Antibody variants against ribosome-binding factor A

The target is ribosome-binding factor A from Malacoplasma penetrans.

Target sequence: MKHMSNVKIERYESIIKDLISHAITTLVYDDLIKQATVHYVTLSKDKSIAKVYISCYDKTIIDKILKKINGASGFFRTILAKNLNLRKAPAIVFLNDESIDKIDEINSLLEQIKGK

Starting antibody Fv, with each chain numbered sequentially: VH: QVQLVESGGGVVRPGRSLRLSCAASGFTFSDYYMNWVRQAPGKGLEWVAYINSDGSKKYYRDSVKGRFTISRDDSKNTLYLQMNSLRTEDTAVYYCARFGTVEGDGIILLVGLDVWGLGTTVTVSS VL: DIVMTQSPLSLSVTPGEPASISCRSSQSYGSSDINLSVDWYLQKPGHSPQLLIYLDSNRASGVPDRFSGSGSGTEYTLKISRVEAEDVGVYYCMQYDDGYSTFGQGTKLEIK

This is the structural model for those sequences.
Amino acid sequence: MKHMSNVKIERYESIIKDLISHAITTLVYDDLIKQATVHYVTLSKDKSIAKVYISCYDKTIIDKILKKINGASGFFRTILAKNLNLRKAPAIVFLNDESIDKIDEINSLLEQIKGK
Amino acid sequence: QVQLVESGGGVVRPGRSLRLSCAASGFTFSDYYMNWVRQAPGKGLEWVAYINSDGSKKYYRDSVKGRFTISRDDSKNTLYLQMNSLRTEDTAVYYCARFGTVEGDGIILLVGLDVWGLGTTVTVSS
Amino acid sequence: DIVMTQSPLSLSVTPGEPASISCRSSQSYGSSDINLSVDWYLQKPGHSPQLLIYLDSNRASGVPDRFSGSGSGTEYTLKISRVEAEDVGVYYCMQYDDGYSTFGQGTKLEIK
């Protein structure tokens, strides 16, 4: 049996994916960031953290994209706050979809956030 | 000063062609997304076509797709609209318009159509 | 297709009184209603359109502070706190989505 809260999480993950993808294509002029494609989103059970997995056709610039787009996470969080029916919008972390090293980095970040 | 000036309008019969030009000055034209917007007599604004800064993306309203072609020549700071197979419903004032930008949170954001030309009139009648 | 519906289509306002124009999007994306932003334009009689408000609530350069924008979801509003004679014209909302722009049908503002 799937718990009703898991269905709600998957719905928010879909909405966040659409919001971030739409914001990149519509509101962002920055040519570097516009090359990013959002593949999927995972949202923590308490909805405090949204991990947004991105890729780019040009693999040589993905680290530049990640640095810049994570620096602008506040703008994207504002988009979520405006459009999500949540009291507090999740913090946003953008990650490379295609890296095992990024998976290990994600686990480390999660331990840091939990320790706070 | 930032300016857009359209030209190339005129009176033509249905089925004919016209090419509109929009001369840009006072800004780095190659950095900006550009649009054509039209307004039929006594009617509202209607978006026609869009071209991004490097010309790799071009989009058209459905009613002009296949007949109109937007293009840009950044060496001449000029936007173009080639209008083929013109119809009476294409009769309008045609505006050239620029998407503006602003820097927010370390990224560049679009701010809407912040600069418009004065328009050039296209009349298609038998 | 996205349709932007303005209401009312015509306003007649006594100078010094407030005015309010609404704009509603007819379509959403994904599994929810998604509207990121709306721009507002004024076309004065005999002139080209001019940008008033971008990203829902930001005034363009030179726009008086009696103009304000707000909204979320599918519903957006332009307010003029005190209408002046120079505010006469047609007001348009616009939504931009990945190269495609859609204008509302316009709201004509006149002075009583």
């Amino acid at each position: 049996m799937k718990h009703m809260s898991n269905v709600k999480i998957e719905r928010y993950e879909s909405i966040i994916k659409d919001l971030i993808s739409h914001a990149i294509t519509t509101l962002v002029y920055d040519d570097l960031i516009k090359q990013a494609t959002v593949h999927y989103v995972t949202l923590s059970k308490d909805k405090s953290i949204a991990k947004v997995y991105i890729s780019c056709y040009d693999k040589t610039i993905i680290d530049k994209i990640l640095k810049k787009i994570n620096g602008a996470s506040g703008f994207f969080r504002t988009i979520l706050a405006k459009n999500l029916n949540l009291r507090k919008a999740p913090a946003i972390v953008f990650l490379n979809d295609e890296s095992i090293d990024k998976i290990d980095e994600i686990n480390s970040l999660l331990e840091q956030i939990k320790g706070k | 000063q930032v300016q857009l000036v359209e030209s190339g309008g005129g009176v033509v019969r249905p089925g004919r062609s016209l090419r509109l030009s929009c001369a840009a000055s006072g800004f780095t034209f190659s950095d900006y997304y550009m649009n054509w917007v039209r307004q039929a007599p006594g009617k509202g604004l209607e978006w026609v076509a869009y071209i991004n800064s490097d010309g790799s993306k071009k989009y058209y309203r459905d009613s002009v797709k296949g007949r109109f072609t937007i293009s840009r020549d950044d060496s001449k700071n000029t936007l173009y609209l080639q209008m083929n197979s013109l119809r009476t419903e294409d009769t309008a004032v045609y505006y050239c318009a620029r998407f503006g930008t602003v820097e927010g949170d370390g990224i560049i954001l679009l701010v809407g159509l912040d600069v418009w030309g004065l328009g050039t009139t296209v009349t298609v009648s038998s | 297709d996205i349709v932007m519906t303005q209401s009312p289509l015509s306003l007649s306002v006594t100078p010094g009184e407030p005015a309010s124009i609404s704009c509603r999007s007819s379509q959403s994306y994904g599994s929810s209603d998604i509207n990121l932003s709306v721009d507002w334009y004024l076309q004065k009689p005999g002139h080209s359109p001019q940008l008033l408000i971008y990203l829902d609530s930001n005034r363009a350069s030179g726009v008086p502070d009696r103009f304000s924008g707000s909204g979320s979801g599918t519903e957006y509003t332009l307010k003029i706190s005190r209408v002046e004679a120079e505010d006469v014209g047609v007001y348009y909302c616009m939504q931009y989505d990945d190269g495609y722009s859609t204008f509302g049908q316009g709201t004509k503002l006149e002075i009583k």

All structures and binding effects described here are computed rather than measured.

With the edit light Leu36 to Trp, in CDR-L1, is the binder predicted to hold the target more firmly?

Result: No, less firmly. Neither version can be placed reliably on the target, so contacts cannot explain the loss. The starting design remains the incumbent, the best design so far.

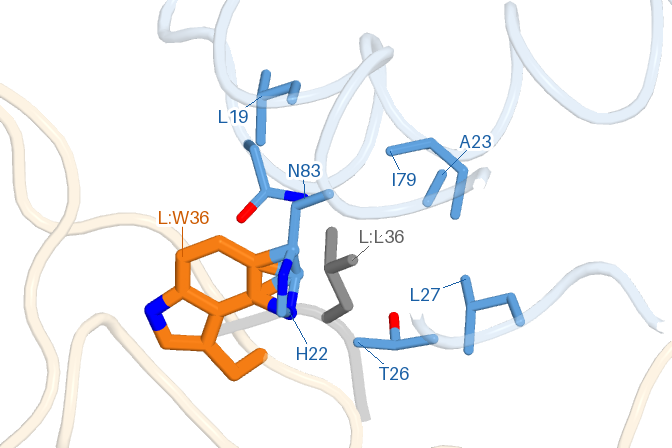
Light Leu36 to Trp, with the old side chain gray, the new one orange, and target residues including His22, Ala23 and Leu27 blue. Only one of the repeated predictions is pictured each time, with dashes for its possible hydrogen bonds; the text counts only contacts that most of the models share.

If the binder carries heavy Ser53 to Gly, in CDR-H2, does its predicted binding get stronger?

Result: No, it stays about the same. Removing the small hydroxyl-bearing side chain leaves the binding geometry uncertain, and Ser stays.

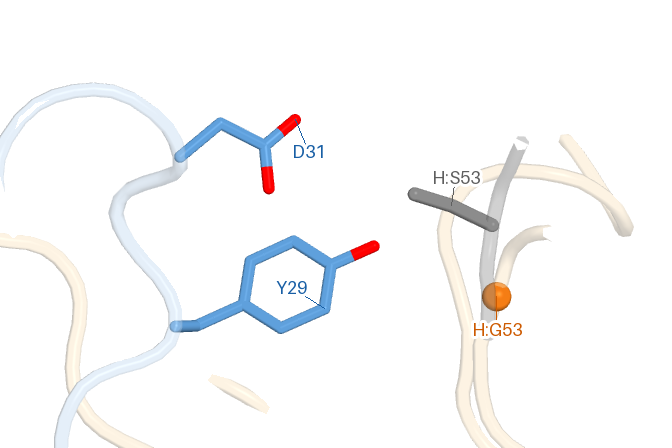
Heavy Ser53 to Gly, with target Tyr29 and Asp31.

Is light Ser37 to Asn, in CDR-L1, a predicted upgrade over the incumbent?

Result: No, it is a downgrade. Asn is polar like Ser but larger, though without a dependable model of either complex, blaming size is only a guess.

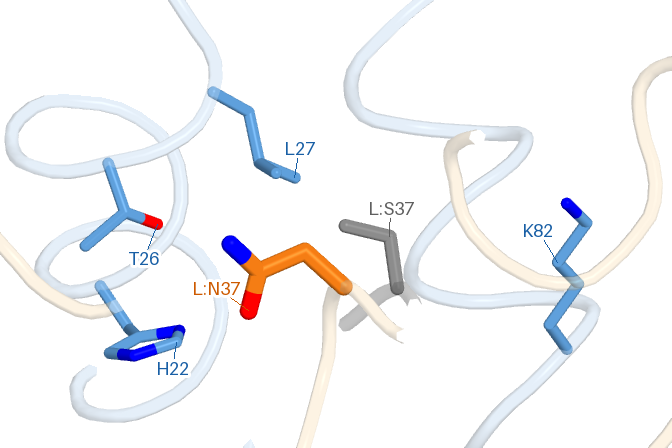
Light Ser37 to Asn, with target His22, Thr26, Leu27 and Lys82.

Good or bad for predicted binding: heavy Ile107 to Phe, in CDR-H3?

Result: Bad. An aromatic ring replaces a branched aliphatic side chain, and how the antibody sits on the target remains unresolved.

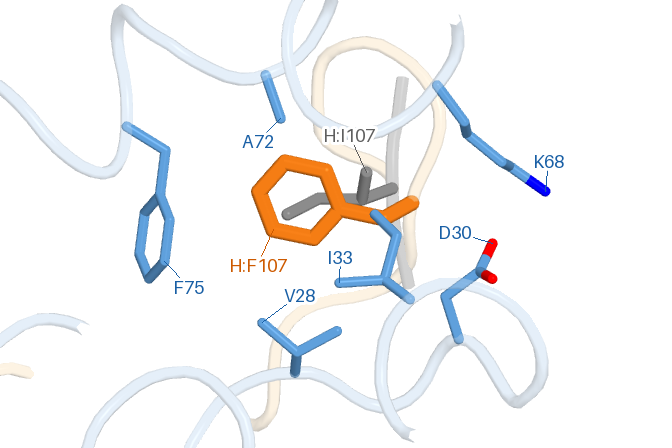
Heavy Ile107 to Phe, with target residues including Ile33, Lys68 and Ala72.

With heavy Asp105 to Ser, in CDR-H3, is the binder expected to grip more firmly?

Result: No, about as firmly as before. There are still no trustworthy contacts to compare, but simply removing this negative charge appears to achieve little.

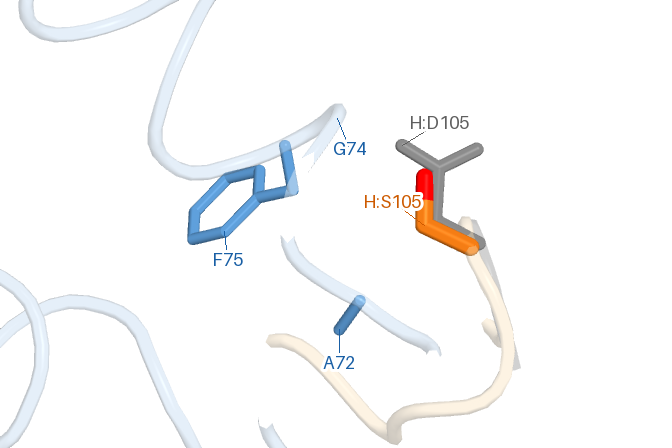
Heavy Asp105 to Ser, with target Ala72, Gly74 and Phe75.

If the binder carries light Tyr96 to Arg, in CDR-L3, does its computed binding get stronger?

Result: Yes, it gets stronger. The antibody now takes up a well-defined position, with the long, positively charged Arg just grazing target Thr26 and Leu27. Such slight contact does not explain the gain by itself. This variant becomes the incumbent.

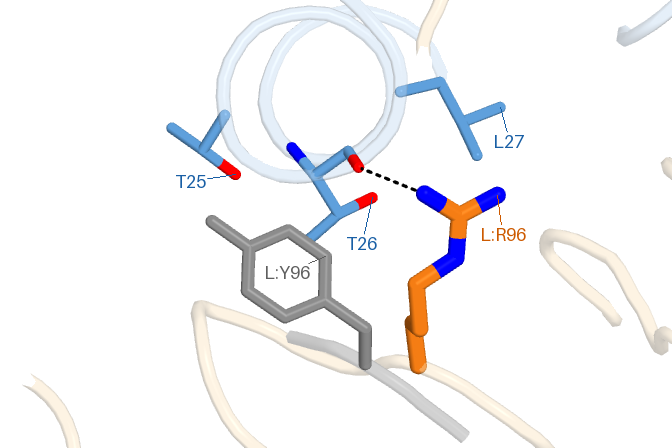
Light Tyr96 to Arg, with target Thr25, Thr26 and Leu27.

Is light Ser37 to Leu, in CDR-L1, an upgrade for modelled binding?

Result: No, it is a downgrade. In the incumbent, Ser rests against target Leu27, whereas the variant has no reliable placement. A hydrophobic partner might seem to suit that leucine, but the losses with both Asn and Leu suggest limited room.

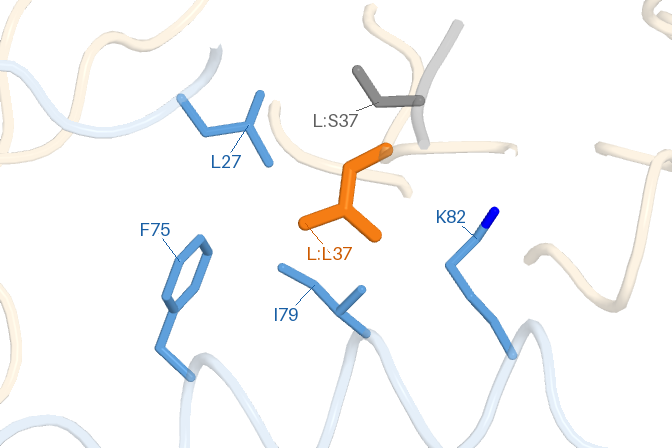
Light Ser37 to Leu, with target Leu27, Phe75, Ile79 and Lys82.

Good or bad for computed binding: light Ser31 to Asp, in CDR-L1?

Result: Good. Both residues only brush target Arg11. The new negative charge may attract that arginine at a distance, although no salt bridge appears. The edit joins light Arg96 in the incumbent.

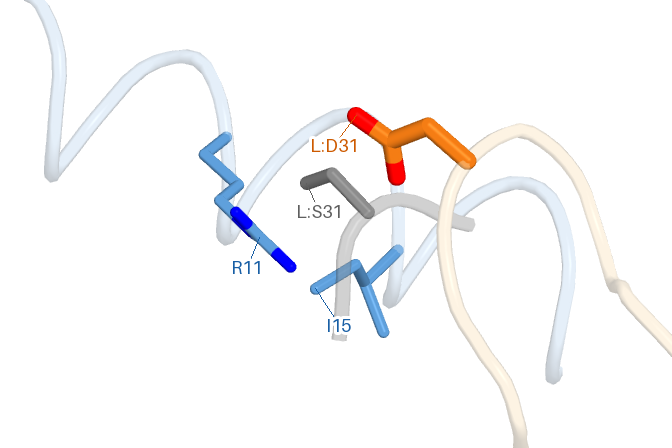
Light Ser31 to Asp, with target Arg11 and Ile15.

With heavy Asp105 to Phe, in CDR-H3, is the binder predicted to hold on more firmly?

Result: Yes, more firmly. Asp scarcely reaches target Gly71 and Ala72, while Phe lies against target Ala72, Gly74 and Phe75. This helical patch of small and nonpolar residues plausibly suits a flat ring better than a carboxylate. Ser makes little difference in the starting design, which hints that the added packing matters more than the lost charge. Phe is carried forward.

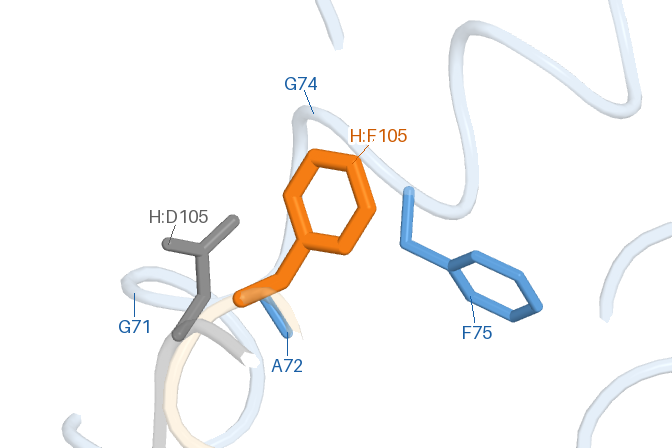
Heavy Asp105 to Phe, with target Gly71, Ala72, Gly74 and Phe75.

If the binder carries light Asp97 to Glu, in CDR-L3, is binding expected to strengthen?

Result: No, it weakens instead. Asp hydrogen-bonds to target His22, but Glu loses that bond and only skims target Thr26. The charge is unchanged, so the extra methylene probably moves the carboxylate out of position.

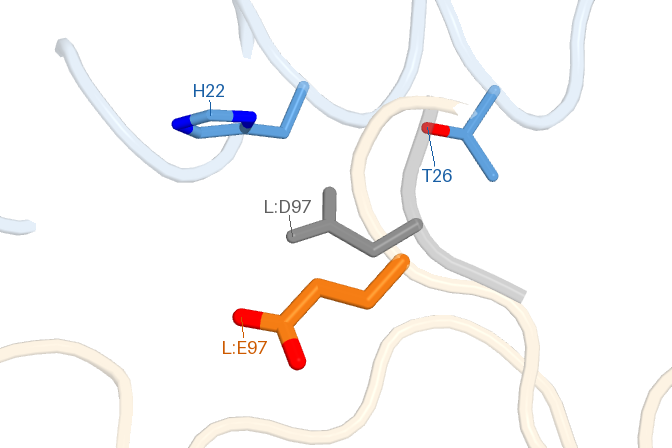
Light Asp97 to Glu, with target His22 and Thr26.

Is light Asp33 to Pro, in CDR-L1, a predicted upgrade over the incumbent?

Result: No, it is a sideways move. Either residue makes only glancing contact with target Asn83, which may be why trading a charge for a rigid ring matters little. Asp stays.

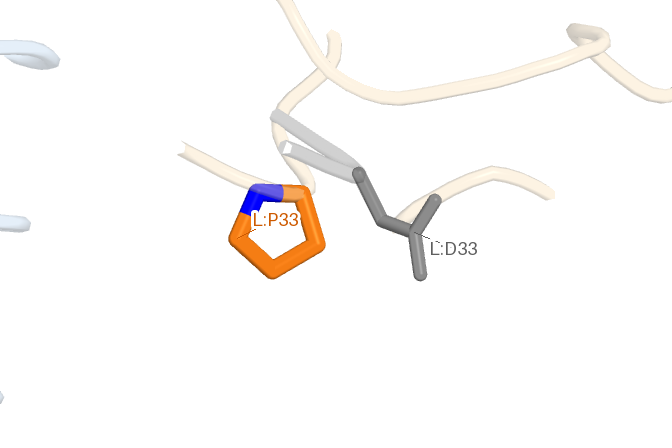
Light Asp33 to Pro, with no target residue near enough to be drawn.

Good or bad for modelled binding: heavy Ile107 to Leu, in CDR-H3?

Result: Neither good nor bad. Leu keeps the contacts with target Ile33 and Ala72 but gives up target Lys68. Elsewhere, heavy Tyr33 gains packing and hydrogen bonds with target Asp30, while light Ser37 leaves target Leu27 and light Tyr76 loses its hydrogen bond to target Lys82. These changes may cancel out, and the incumbent keeps Ile.

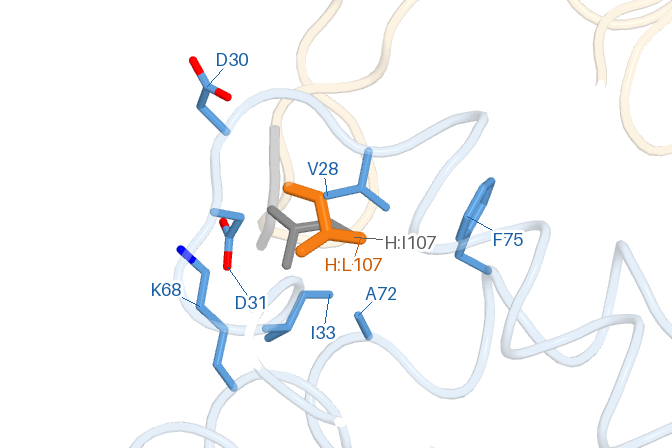
Heavy Ile107 to Leu, with target residues including Asp30, Ile33, Lys68 and Ala72.

With light Leu36 to Arg, in CDR-L1, is the binder expected to hold the target more firmly?

Result: No, far less firmly. Leu nestles against target His22, Ala23, Thr26 and Leu27, and its backbone hydrogen-bonds to target Lys82. Arg retains only the His22 contact. Hydrogen bonds from light Tyr76 to target Lys82 and from the light Asp98 backbone to target Thr26 also disappear. Together with the Trp variant, this suggests that the helix face favors a nonpolar side chain of moderate size.

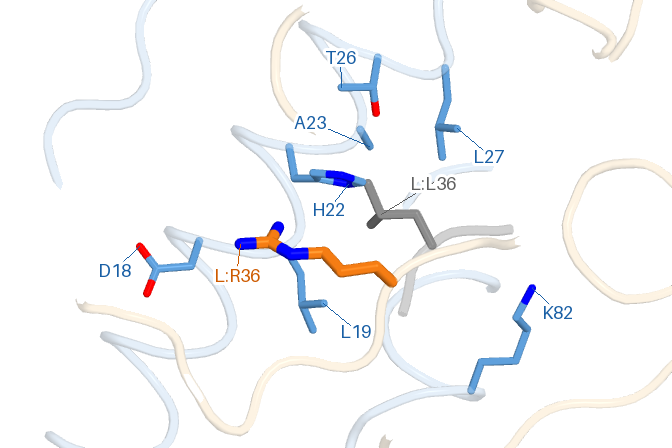
Light Leu36 to Arg, with target residues including His22, Ala23, Thr26, Leu27 and Lys82.

If the binder carries heavy Tyr33 to Asp, in CDR-H1, does its predicted binding get stronger?

Result: No, it weakens greatly. The original ring leans on target Tyr29. Asp still sits against that residue, and both it and heavy Ser53 gain hydrogen bonds to it. However, light Ser37 parts from target Leu27, and light Tyr76 no longer bonds to target Lys82. The new polar contacts apparently cannot make up for the missing ring and these light-chain losses.

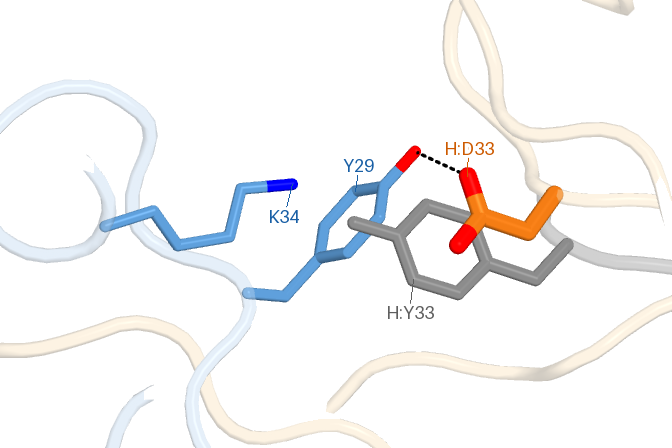
Heavy Tyr33 to Asp, with target Tyr29 and Lys34.

Is light Ser37 to Met, in CDR-L1, an upgrade for computed binding?

Result: No, it is a downgrade. Met preserves the contact with target Leu27, but light Ser72, in the framework, stops resting against target Lys82. Asn, Leu and Met differ in chemistry yet are all larger than Ser, so size is the likely common problem.

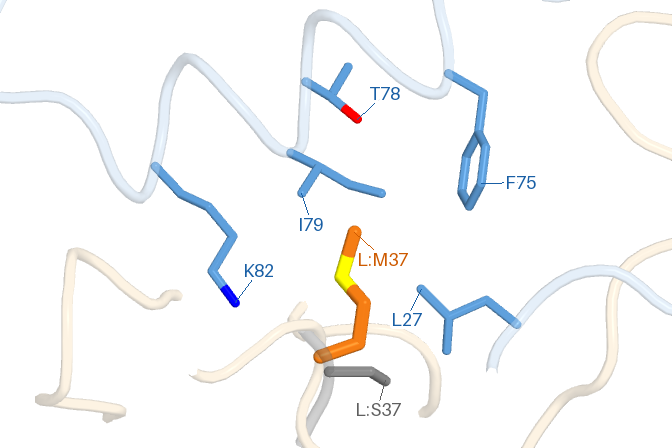
Light Ser37 to Met, with target residues including Leu27, Ile79 and Lys82.

Good or bad for predicted binding: light Asn35 to Gln, in CDR-L1?

Result: Bad. The backbone of light Asn35 hydrogen-bonds to target Asn83, whereas Gln makes only faint contact with target Lys82 and Asn83. Since the lost bond comes from the backbone, the longer side chain may be shifting the loop.

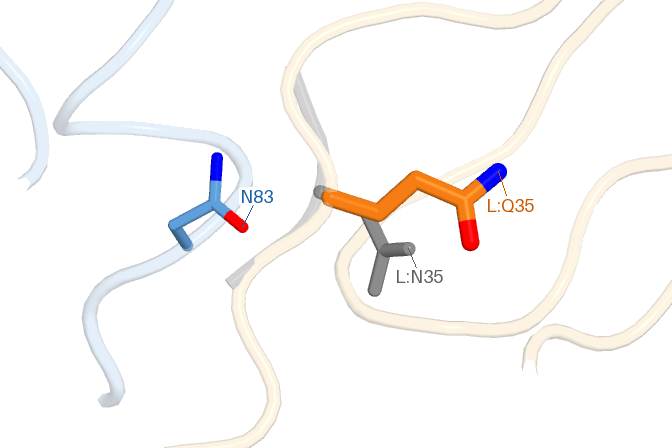
Light Asn35 to Gln, with target Asn83.

The best design of the series combines light Tyr96 to Arg, light Ser31 to Asp and heavy Asp105 to Phe. It is predicted to bind far better than the start, with a confidently modelled interface.

Final sequence: VH: QVQLVESGGGVVRPGRSLRLSCAASGFTFSDYYMNWVRQAPGKGLEWVAYINSDGSKKYYRDSVKGRFTISRDDSKNTLYLQMNSLRTEDTAVYYCARFGTVEGFGIILLVGLDVWGLGTTVTVSS VL: DIVMTQSPLSLSVTPGEPASISCRSSQSYGDSDINLSVDWYLQKPGHSPQLLIYLDSNRASGVPDRFSGSGSGTEYTLKISRVEAEDVGVYYCMQRDDGYSTFGQGTKLEIK

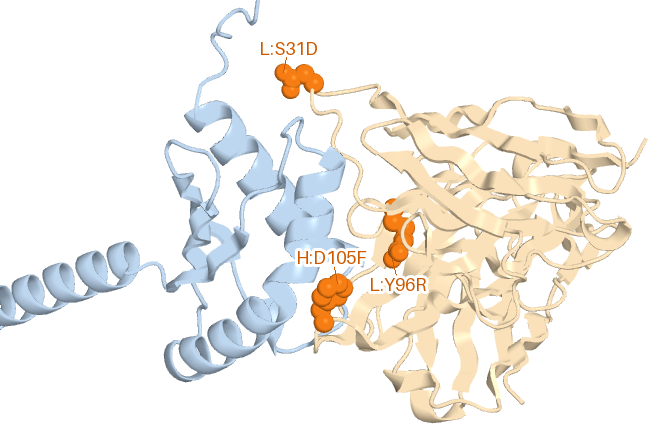
The whole final complex, with the target pale blue, the binder pale orange and the side chains that differ from the start as orange spheres.

Against this target, the predictions favor a heavy chain that surrounds the loop at target Tyr29 with aromatic and nonpolar surface. Heavy Tyr33, Thr101, Ile108 and Leu110 pack around that tyrosine, while the backbones of heavy Ile108 and Leu110 pair with those of target Tyr29 and Leu27. Nearby, the models prefer an aromatic ring at heavy 105, against target Ala72, Gly74 and Phe75, and an aliphatic Ile or Leu at heavy 107.

On the light chain, the predictions favor a close fit: Leu36 against the helix carrying target His22 and Leu27, a small Ser37 beside it, Asn35 bonding through its backbone to target Asn83, and the short Asp97 reaching target His22. Light Asp56 forms a salt bridge with target Lys82, which light Ser72, Gly73 and Tyr76 also engage. Light Arg96 and Asp31 are preferred despite little direct contact.

The edits to avoid, by these predictions, are enlarging light Ser37, lengthening light Asn35 or Asp97, putting Trp or Arg at light 36, and trading the heavy Tyr33 ring for a small acid. Phe at heavy 107 is also disfavored, at least in the starting design.